The target is a bacterial protein of the transglutaminase-like superfamily.

Target sequence: MKLESENIEAYLAADKIVNWKEPSIYNTARELTAGIPDEIGRARRLYEWVRDEIPHSHDIGTNVLTCIAGDVLKRRTGICFSKSHLLAALLRAIKIPAGFCYQIVPFPLADNQLILHGLNGIYLSSIQKWIRVDARGNTHGIDARFSLDREQLAFPINKAAGQILYDTIYAAPLKRVAERLLKYKTRTELWTDLPKPF

Starting nanobody, numbered sequentially along the chain: QVQLQESGGGLVQPGGSLRLSCAASGSISSLSSLGWYRQPPGKQREWVATIFRNGKTHYADSVKGRFAISRDNAKNTVYLQMNDLKPEDTAVYYCNARGFYSESWGQGTQVTVSS

Backbone model:
Amino acid sequence: MKLESENIEAYLAADKIVNWKEPSIYNTARELTAGIPDEIGRARRLYEWVRDEIPHSHDIGTNVLTCIAGDVLKRRTGICFSKSHLLAALLRAIKIPAGFCYQIVPFPLADNQLILHGLNGIYLSSIQKWIRVDARGNTHGIDARFSLDREQLAFPINKAAGQILYDTIYAAPLKRVAERLLKYKTRTELWTDLPKPF
Amino acid sequence: QVQLQESGGGLVQPGGSLRLSCAASGSISSLSSLGWYRQPPGKQREWVATIFRNGKTHYADSVKGRFAISRDNAKNTVYLQMNDLKPEDTAVYYCNARGFYSESWGQGTQVTVSS
């Protein structure tokens, strides 16, 4: 895994999308991790909460489209990218560095199409290790896990089919992702113009 | 694809209860998610509740705490228990089954909440 920035503070930053200084995000992160003394336990709790308690908009068939972490929390739904924005915001709110990772995976609604999929990188200072986690949601036979030993993401990669797991951990959501999510009013509109592979 | 048929709609007073049922033509145990949607008069269809294969449930804010979704895999049936009904809950209610690549809808059942 490669880091986009050598400065760990870039992975703790707040911005318009990863707006973890908002009281709702800050308070939620503290409430969810209350009574958990260790870093790994806190990170796991936030990961599993986003994975399990924020349903993917496609899975529930809602037309709600979110991008900004605070809006994902308020609306209680998002797609892979916006859920990764919320997870990063919650982690950063408790001083756990978090970034953004991307994959090229099959598009569920069209055979032979590949799309960009978003997930997170997390730095666990207690073990001095970056891990990748995928909070997309464990539906449709998906079994993504928080793991220190064996990475288990939502989508296994078939390289022969042109699928890719990019090795860079970005400090901010990719501009091509953020622009698409902010351009459209509904998930259905976005679904016809998803961010392209790079 | 499974065929879905709703039942249990009707006229109820505000504060009352109804239980909707959705019978599936085949097994629902392998389906990723089952849900309820509603279309109020003159409005777009809106999401109400979803139950996933692993039993996890989610609700729209407007119904949270009043409605409960459940499934009975042995009977191939999905239920929506609706309590403390309000005039705003008046709609045609649709059952939905979603896979990763597919979606099936029922025909709908009318729920009317009127004093």

Every structure and binding outcome here comes from computational prediction, not from measurement.

The first trial tests R98S, and predicted binding worsens sharply. In the parent, the best design so far, Arg98 reaches from the binder's CDR3 loop to hydrogen-bond with the backbone of target His58 and rest against Gly61. With serine there, the nanobody has no reliable placement on the target. Arginine's reach seems to be worth any repulsion from the target's nearby Arg187, and it stays.

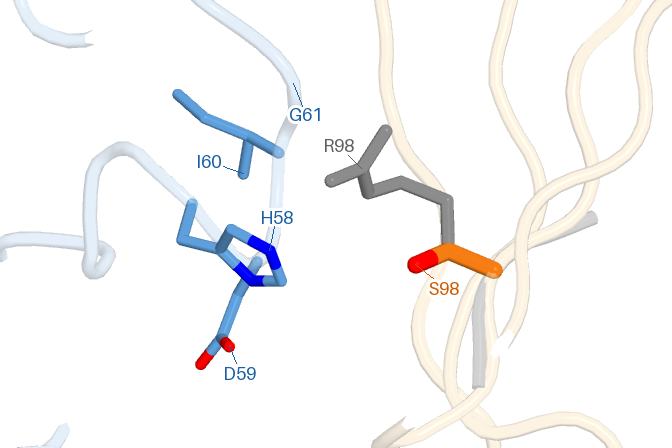
R98S beside target His58, Asp59, Ile60 and Gly61, with the old side chain in gray, the new one in orange and target residues in blue. Dashes in these pictures mark polar contacts in a single prediction; the discussion ignores those that don't recur across predictions.

Introducing S33I in CDR1 is predicted to raise binding. The binder's Ser33 hydrogen-bonds to the backbone of target Asp59, while isoleucine trades that bond for packing against Asp59, Thr139 and His140. The added contact apparently also outweighs a hydrogen bond lost between binder Ser32 and target His140. This variant becomes the parent.

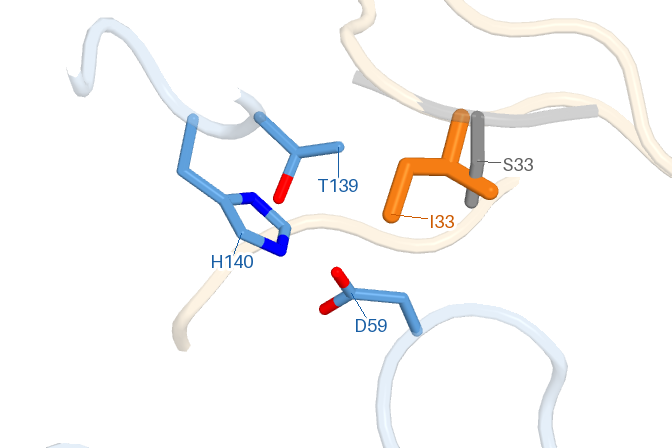
S33I with target Asp59, Thr139 and His140.

What I33S, H58Y and Y101I do together is reduce predicted binding. Back as serine, binder residue 33 only grazes target Asp59. In CDR2, Tyr58 keeps the contact with target Pro55 but exchanges Glu53 for Ile60, and in CDR3, Ile101 meets target Pro108 as tyrosine did. Binder Ser32 and Trp47 gain hydrogen bonds, while Phe100 loses target Phe155. Giving up Ile33 probably explains part of the decline, and the parent is unchanged.

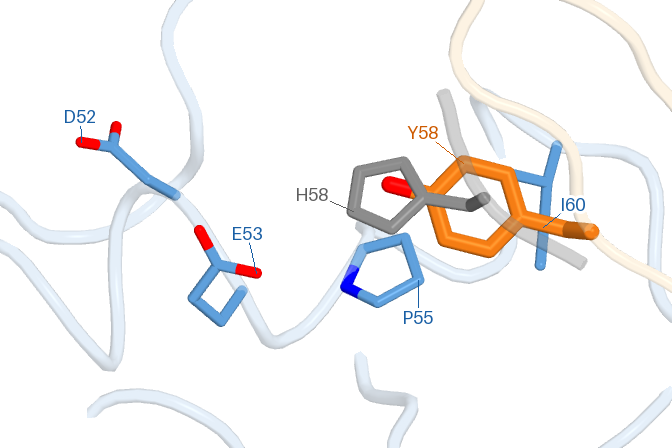
The binder's H58Y with target Asp52, Glu53, Pro55 and Ile60.

The I33L mutant is expected to bind far less avidly than the parent. Ile33 lies against target Asp59, Thr139 and His140, yet its isomer yields no convincing complex. Leucine branches one carbon farther from the backbone, which suggests that shape matters here beyond simple hydrophobicity. Isoleucine stays.

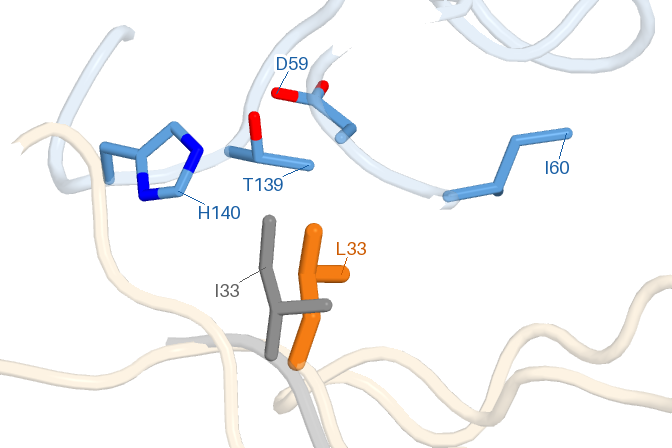
I33L with target Asp59, Ile60, Thr139 and His140.

The combination of S32T, R98D and F100S appears highly detrimental to modelled binding. In the parent, Ser32 touches target His140, Arg98 bonds to the backbone of target His58, and Phe100 sits against target Pro108, His140 and Phe155. The variant has no dependable binding mode and is dropped. Losing Arg98 may be enough, given the first trial, but the three effects cannot be separated.

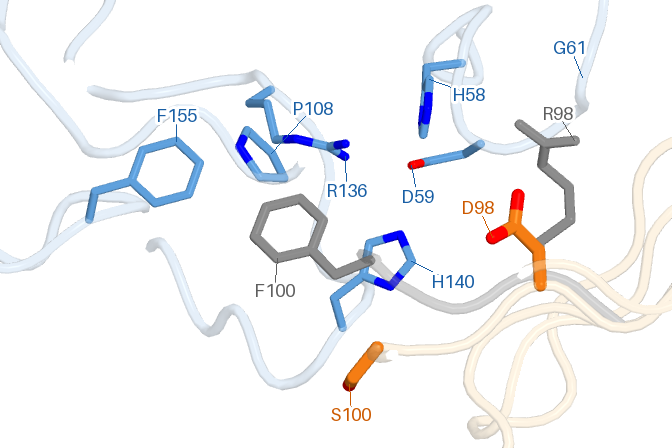
R98D and F100S laid onto the parent's pose, with target His58, Asp59, Pro108, His140 and Phe155.

Next come G99F and Y101K, both in CDR3, and the predicted verdict is a roughly equivalent binder. Phe99 only brushes target His140, as glycine did. Lys101 replaces tyrosine's contact with target Pro108 by a salt bridge to Asp111, while binder Ser32 and Phe100 lose their packing against target His140 and Phe155, respectively. The gain and losses may cancel, and neither mutation is kept.

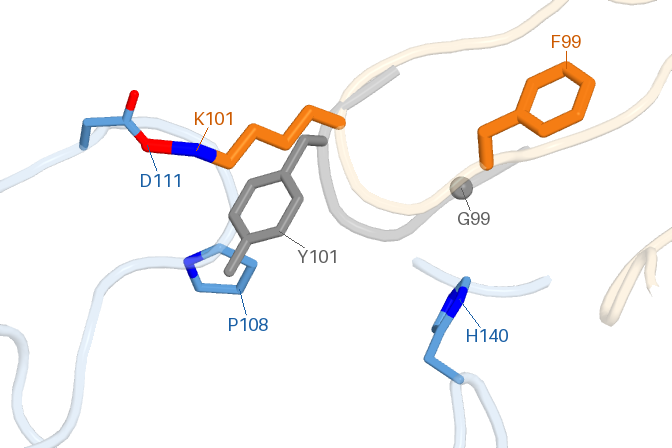
Y101K and G99F with target Pro108, Asp111 and His140.

The seventh trial pairs G99K with F100Y, and predicted binding worsens. Lys99 finds no lasting partner. Tyr100 keeps target Pro108 but loses His140 and Phe155, and binder Ile33 slips off target Thr139. The added hydroxyl may fit poorly where the phenyl ring sat, although the lysine could also contribute. The parent stands.

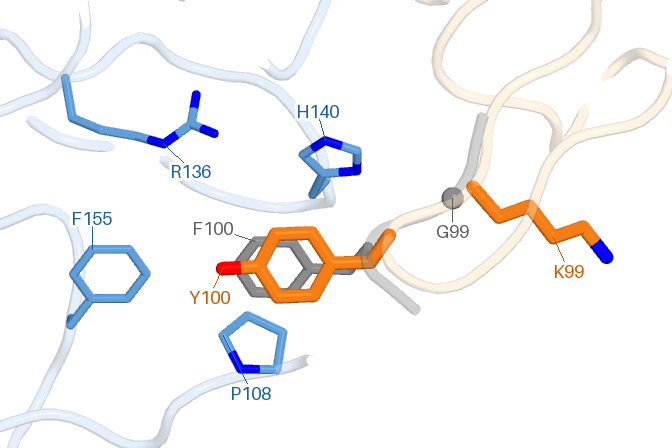
F100Y and G99K with target Pro108, Arg136, His140 and Phe155.

Introducing S32H in CDR1 is expected to leave binding about where it is. Histidine retains serine's contact with target His140 and adds a hydrogen bond to its backbone. However, binder Phe52 loses target Thr139 and binder Phe100 loses target Phe155, which plausibly offsets the new bond. The mutation is not carried forward.

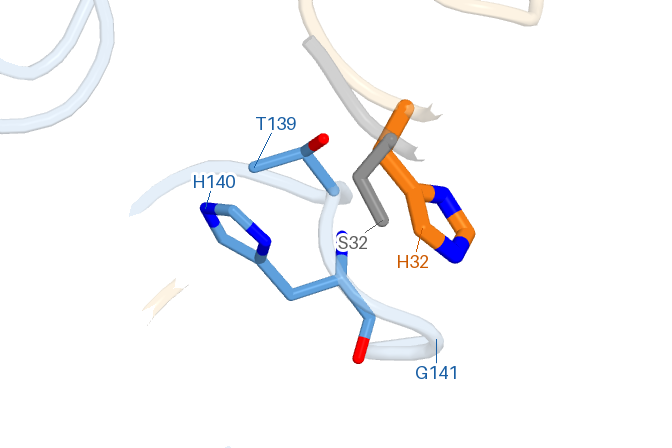
S32H with target Thr139, His140 and Gly141.

What T50F does, basically, is cut predicted binding drastically. The small Thr50 of the binder's CDR2 sits directly against target Ile60, and with phenylalanine no credible docking emerges. There is probably too little room for a ring, so threonine remains.

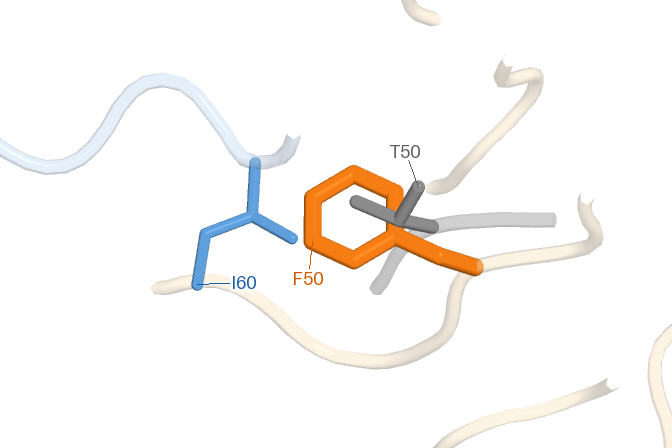
T50F with target Ile60.

The binder's H58F mutant is predicted to bind more avidly than the parent. Both rings lie against target Glu53 and Pro55, so the contacts alone do not explain the gain. One reasonable inference is that the less polar phenyl ring better suits proline and the carbon stem of glutamate. Phe58 joins Ile33 in the new parent.

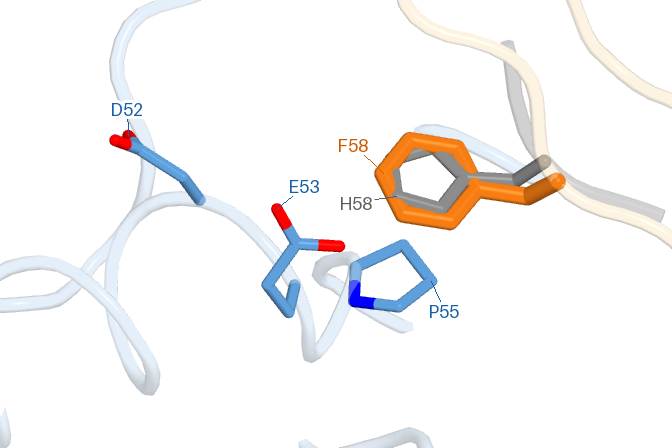
The binder's H58F with target Asp52, Glu53 and Pro55.

Together, S32D and F100W appear beneficial to computed binding. Asp32 keeps the hydrogen bond that Ser32 makes in this parent to the backbone of target His140, though it loses the packing. Trp100 preserves phenylalanine's contacts with target Pro108, His140 and Phe155 and also reaches Arg136. A broad indole ring is a good partner for arginine, but neither mutation is tested alone. Both are carried forward.

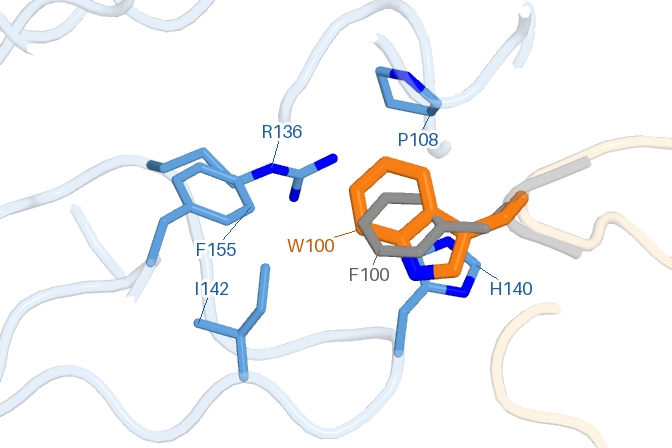
F100W with target Pro108, Arg136, His140, Ile142 and Phe155.

For the variant carrying F58L, R98S and Y101W, the predicted verdict is a severely impaired binder. The parent has Phe58 against target Glu53 and Pro55, Arg98 bonded to the target backbone at His58 and Asp59, and Tyr101 against target Pro108. The variant cannot be placed with confidence and is discarded. R98S was already damaging alone, so this says little about its companions.

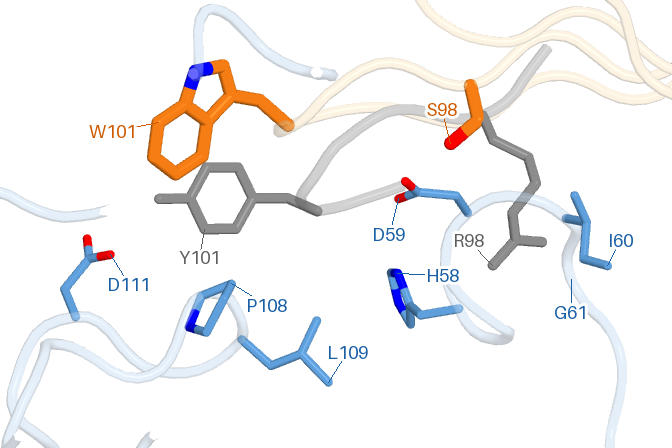
R98S and Y101W laid onto the parent's pose, with target His58 through Gly61, Pro108, Leu109 and Asp111.

The thirteenth trial takes I33S by itself, and predicted binding worsens. Serine recovers its hydrogen bond to the backbone of target Asp59 but surrenders isoleucine's packing against Asp59, Thr139 and His140. New contacts from binder Asp32 to target His140 and from binder Phe52 to target Ile60 seem not to compensate. This mirrors the second trial, and the parent is retained.

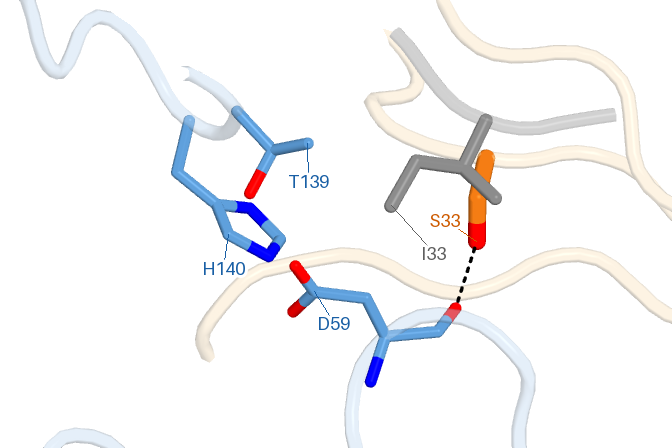
I33S with target Asp59, Thr139 and His140.

Introducing R98K is predicted to lower binding. Lysine keeps the positive charge and still touches target His58 and Asp59, but arginine's hydrogen bonds to their backbone disappear. The site seems to need the guanidinium group, with its several hydrogen-bond donors, as well as a long, charged side chain. Arg98 is kept.

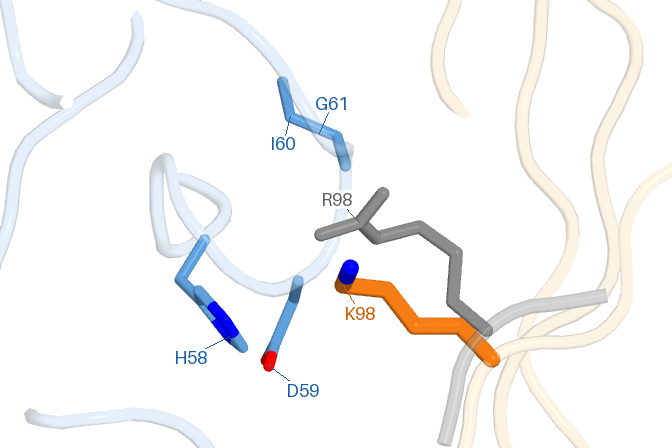
R98K with target His58, Asp59, Ile60 and Gly61.

What L31F, I33S and G99K do jointly is boost predicted binding. Binder residue 31, in CDR1, has no consistent target contact before or after, and residue 99 still only skims target His140. Ser33 again swaps packing for a bond to the backbone of target Asp59. Elsewhere, binder Asp32 shifts its hydrogen bond from the backbone of target His140 to the side chain, binder Phe52 trades target Thr139 for Ile60, and binder Arg98 leaves target Gly61.

These contacts do not readily explain the gain. Since I33S alone sets the same parent back, L31F, G99K or both presumably help indirectly, perhaps by shaping the loops. All three mutations enter the parent.

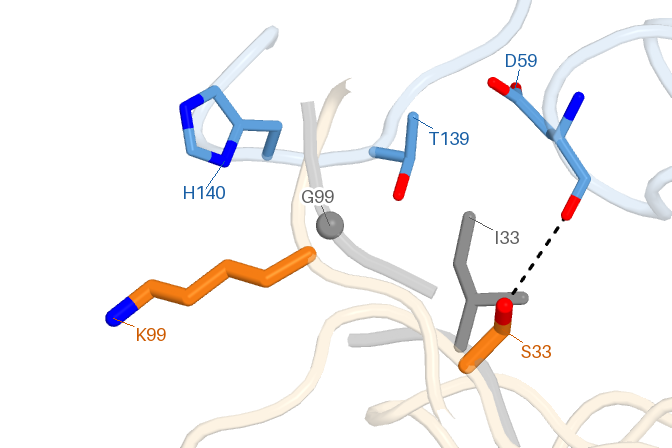
I33S and G99K with target Asp59, Thr139 and His140.

The F58V mutant is expected to bind much less avidly than the parent. Phe58 spans target Glu53 and Pro55, whereas valine leaves the nanobody without a well-defined position. Valine is hydrophobic too, but probably too short to cover the surface that histidine and phenylalanine both reach. The ring stays.

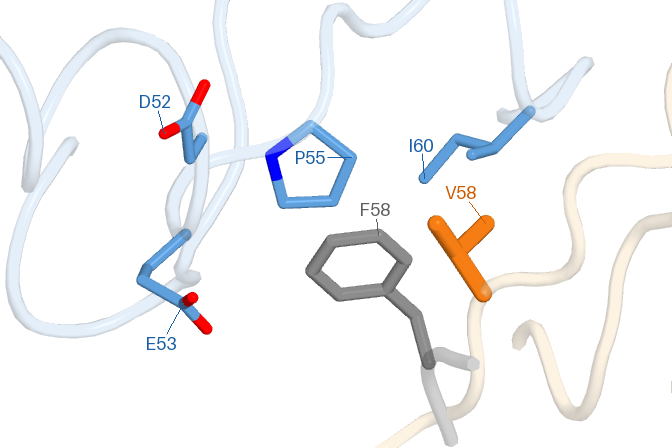
F58V with target Asp52, Glu53, Pro55 and Ile60.

S33R with K99R appears strongly detrimental to predicted binding. Arg33 leans on target Ile60 instead of bonding to Asp59, and Arg99 loses lysine's faint contact with target His140. The backbone of target Ile60 gains a hydrogen bond from binder Thr50 but loses the one from Tyr37, while binder Trp100 parts from target Arg136 and Ile142. A bulky residue at 33 may displace its neighbors, though it is not tested alone. Neither mutation is kept.

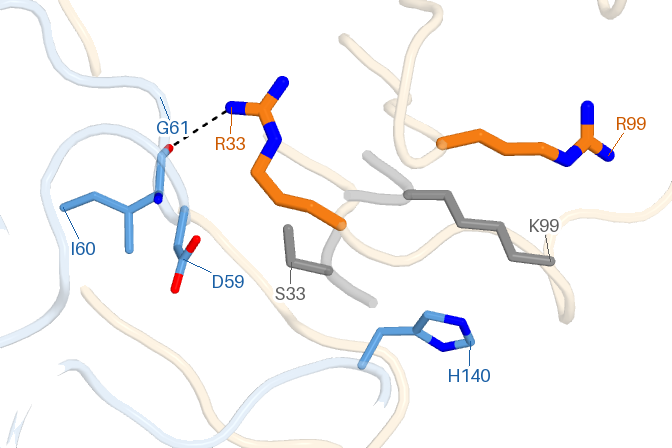
S33R and K99R with target Asp59, Ile60, Gly61 and His140.

For F52L with K99G, the computed verdict is a greatly impaired binder. In CDR2, Phe52 covers target Asp59 and Ile60, while leucine touches Thr139 instead. Gly99 lacks even lysine's glancing contact. Binder Arg98 regains target Gly61 but loses its bond to the side chain of target His58, and binder Trp100 loses target Arg136 and Phe155. Either mutation could be responsible, and the parent stands.

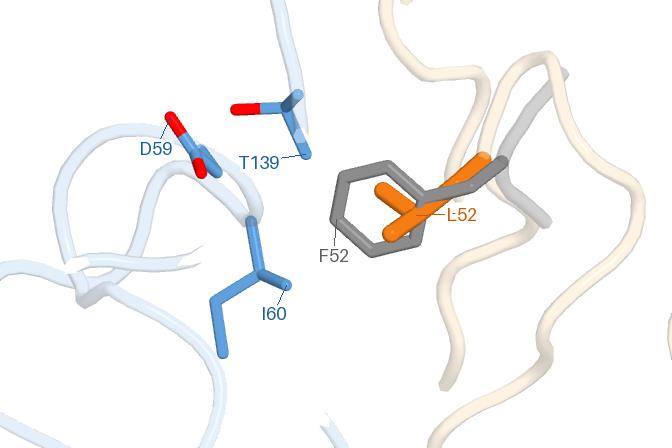
F52L with target Asp59, Ile60 and Thr139.

The best design overall comes from the fifteenth trial. It carries L31F, S32D, H58F, G99K and F100W, with residue 33 back at its original serine. Its interface is modelled with confidence, and it is predicted to bind far better than the starting nanobody.

Final sequence: QVQLQESGGGLVQPGGSLRLSCAASGSISSFDSLGWYRQPPGKQREWVATIFRNGKTFYADSVKGRFAISRDNAKNTVYLQMNDLKPEDTAVYYCNARKWYSESWGQGTQVTVSS

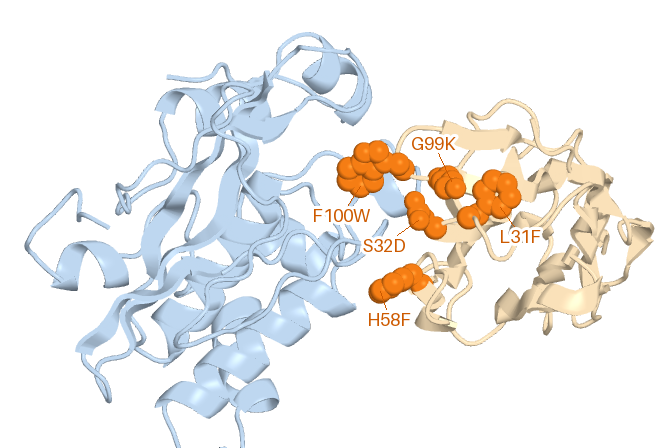
The final complex, with the target in pale blue, the binder in pale orange and side chains that differ from the start as orange spheres.

Against this target, the predictions favor a binder that grips the stretch from His58 to Gly61. Binder Arg98 supplies hydrogen bonds that lysine does not reproduce. Framework Tyr37 bonds to the backbone of target Ile60, while binder Trp47, a small Thr50 and an aromatic Phe52 surround that residue. Alongside, binder position 58 does best with phenylalanine against target Glu53 and Pro55, and binder Lys56 forms a salt bridge to Glu53. The roles of Tyr37, Trp47 and Lys56 rest on modelled contacts alone, since none is mutated.

The predictions also favor a large aromatic at binder position 100, where tryptophan meets target Pro108, Arg136, His140, Ile142 and Phe155. Binder Tyr101 extends the packing to target His58, Leu109 and Trp191, and a polar residue at binder position 32 engages target His140. At binder position 33, isoleucine beats serine as a single change, though serine does well in the company of Phe31 and Lys99. The changes to avoid are replacing Arg98 or putting a bulky ring at 50, valine at 58 or leucine at 33. Arginine at 33, leucine at 52 and tyrosine or serine at 100 also look risky, on the weaker evidence of combined mutations.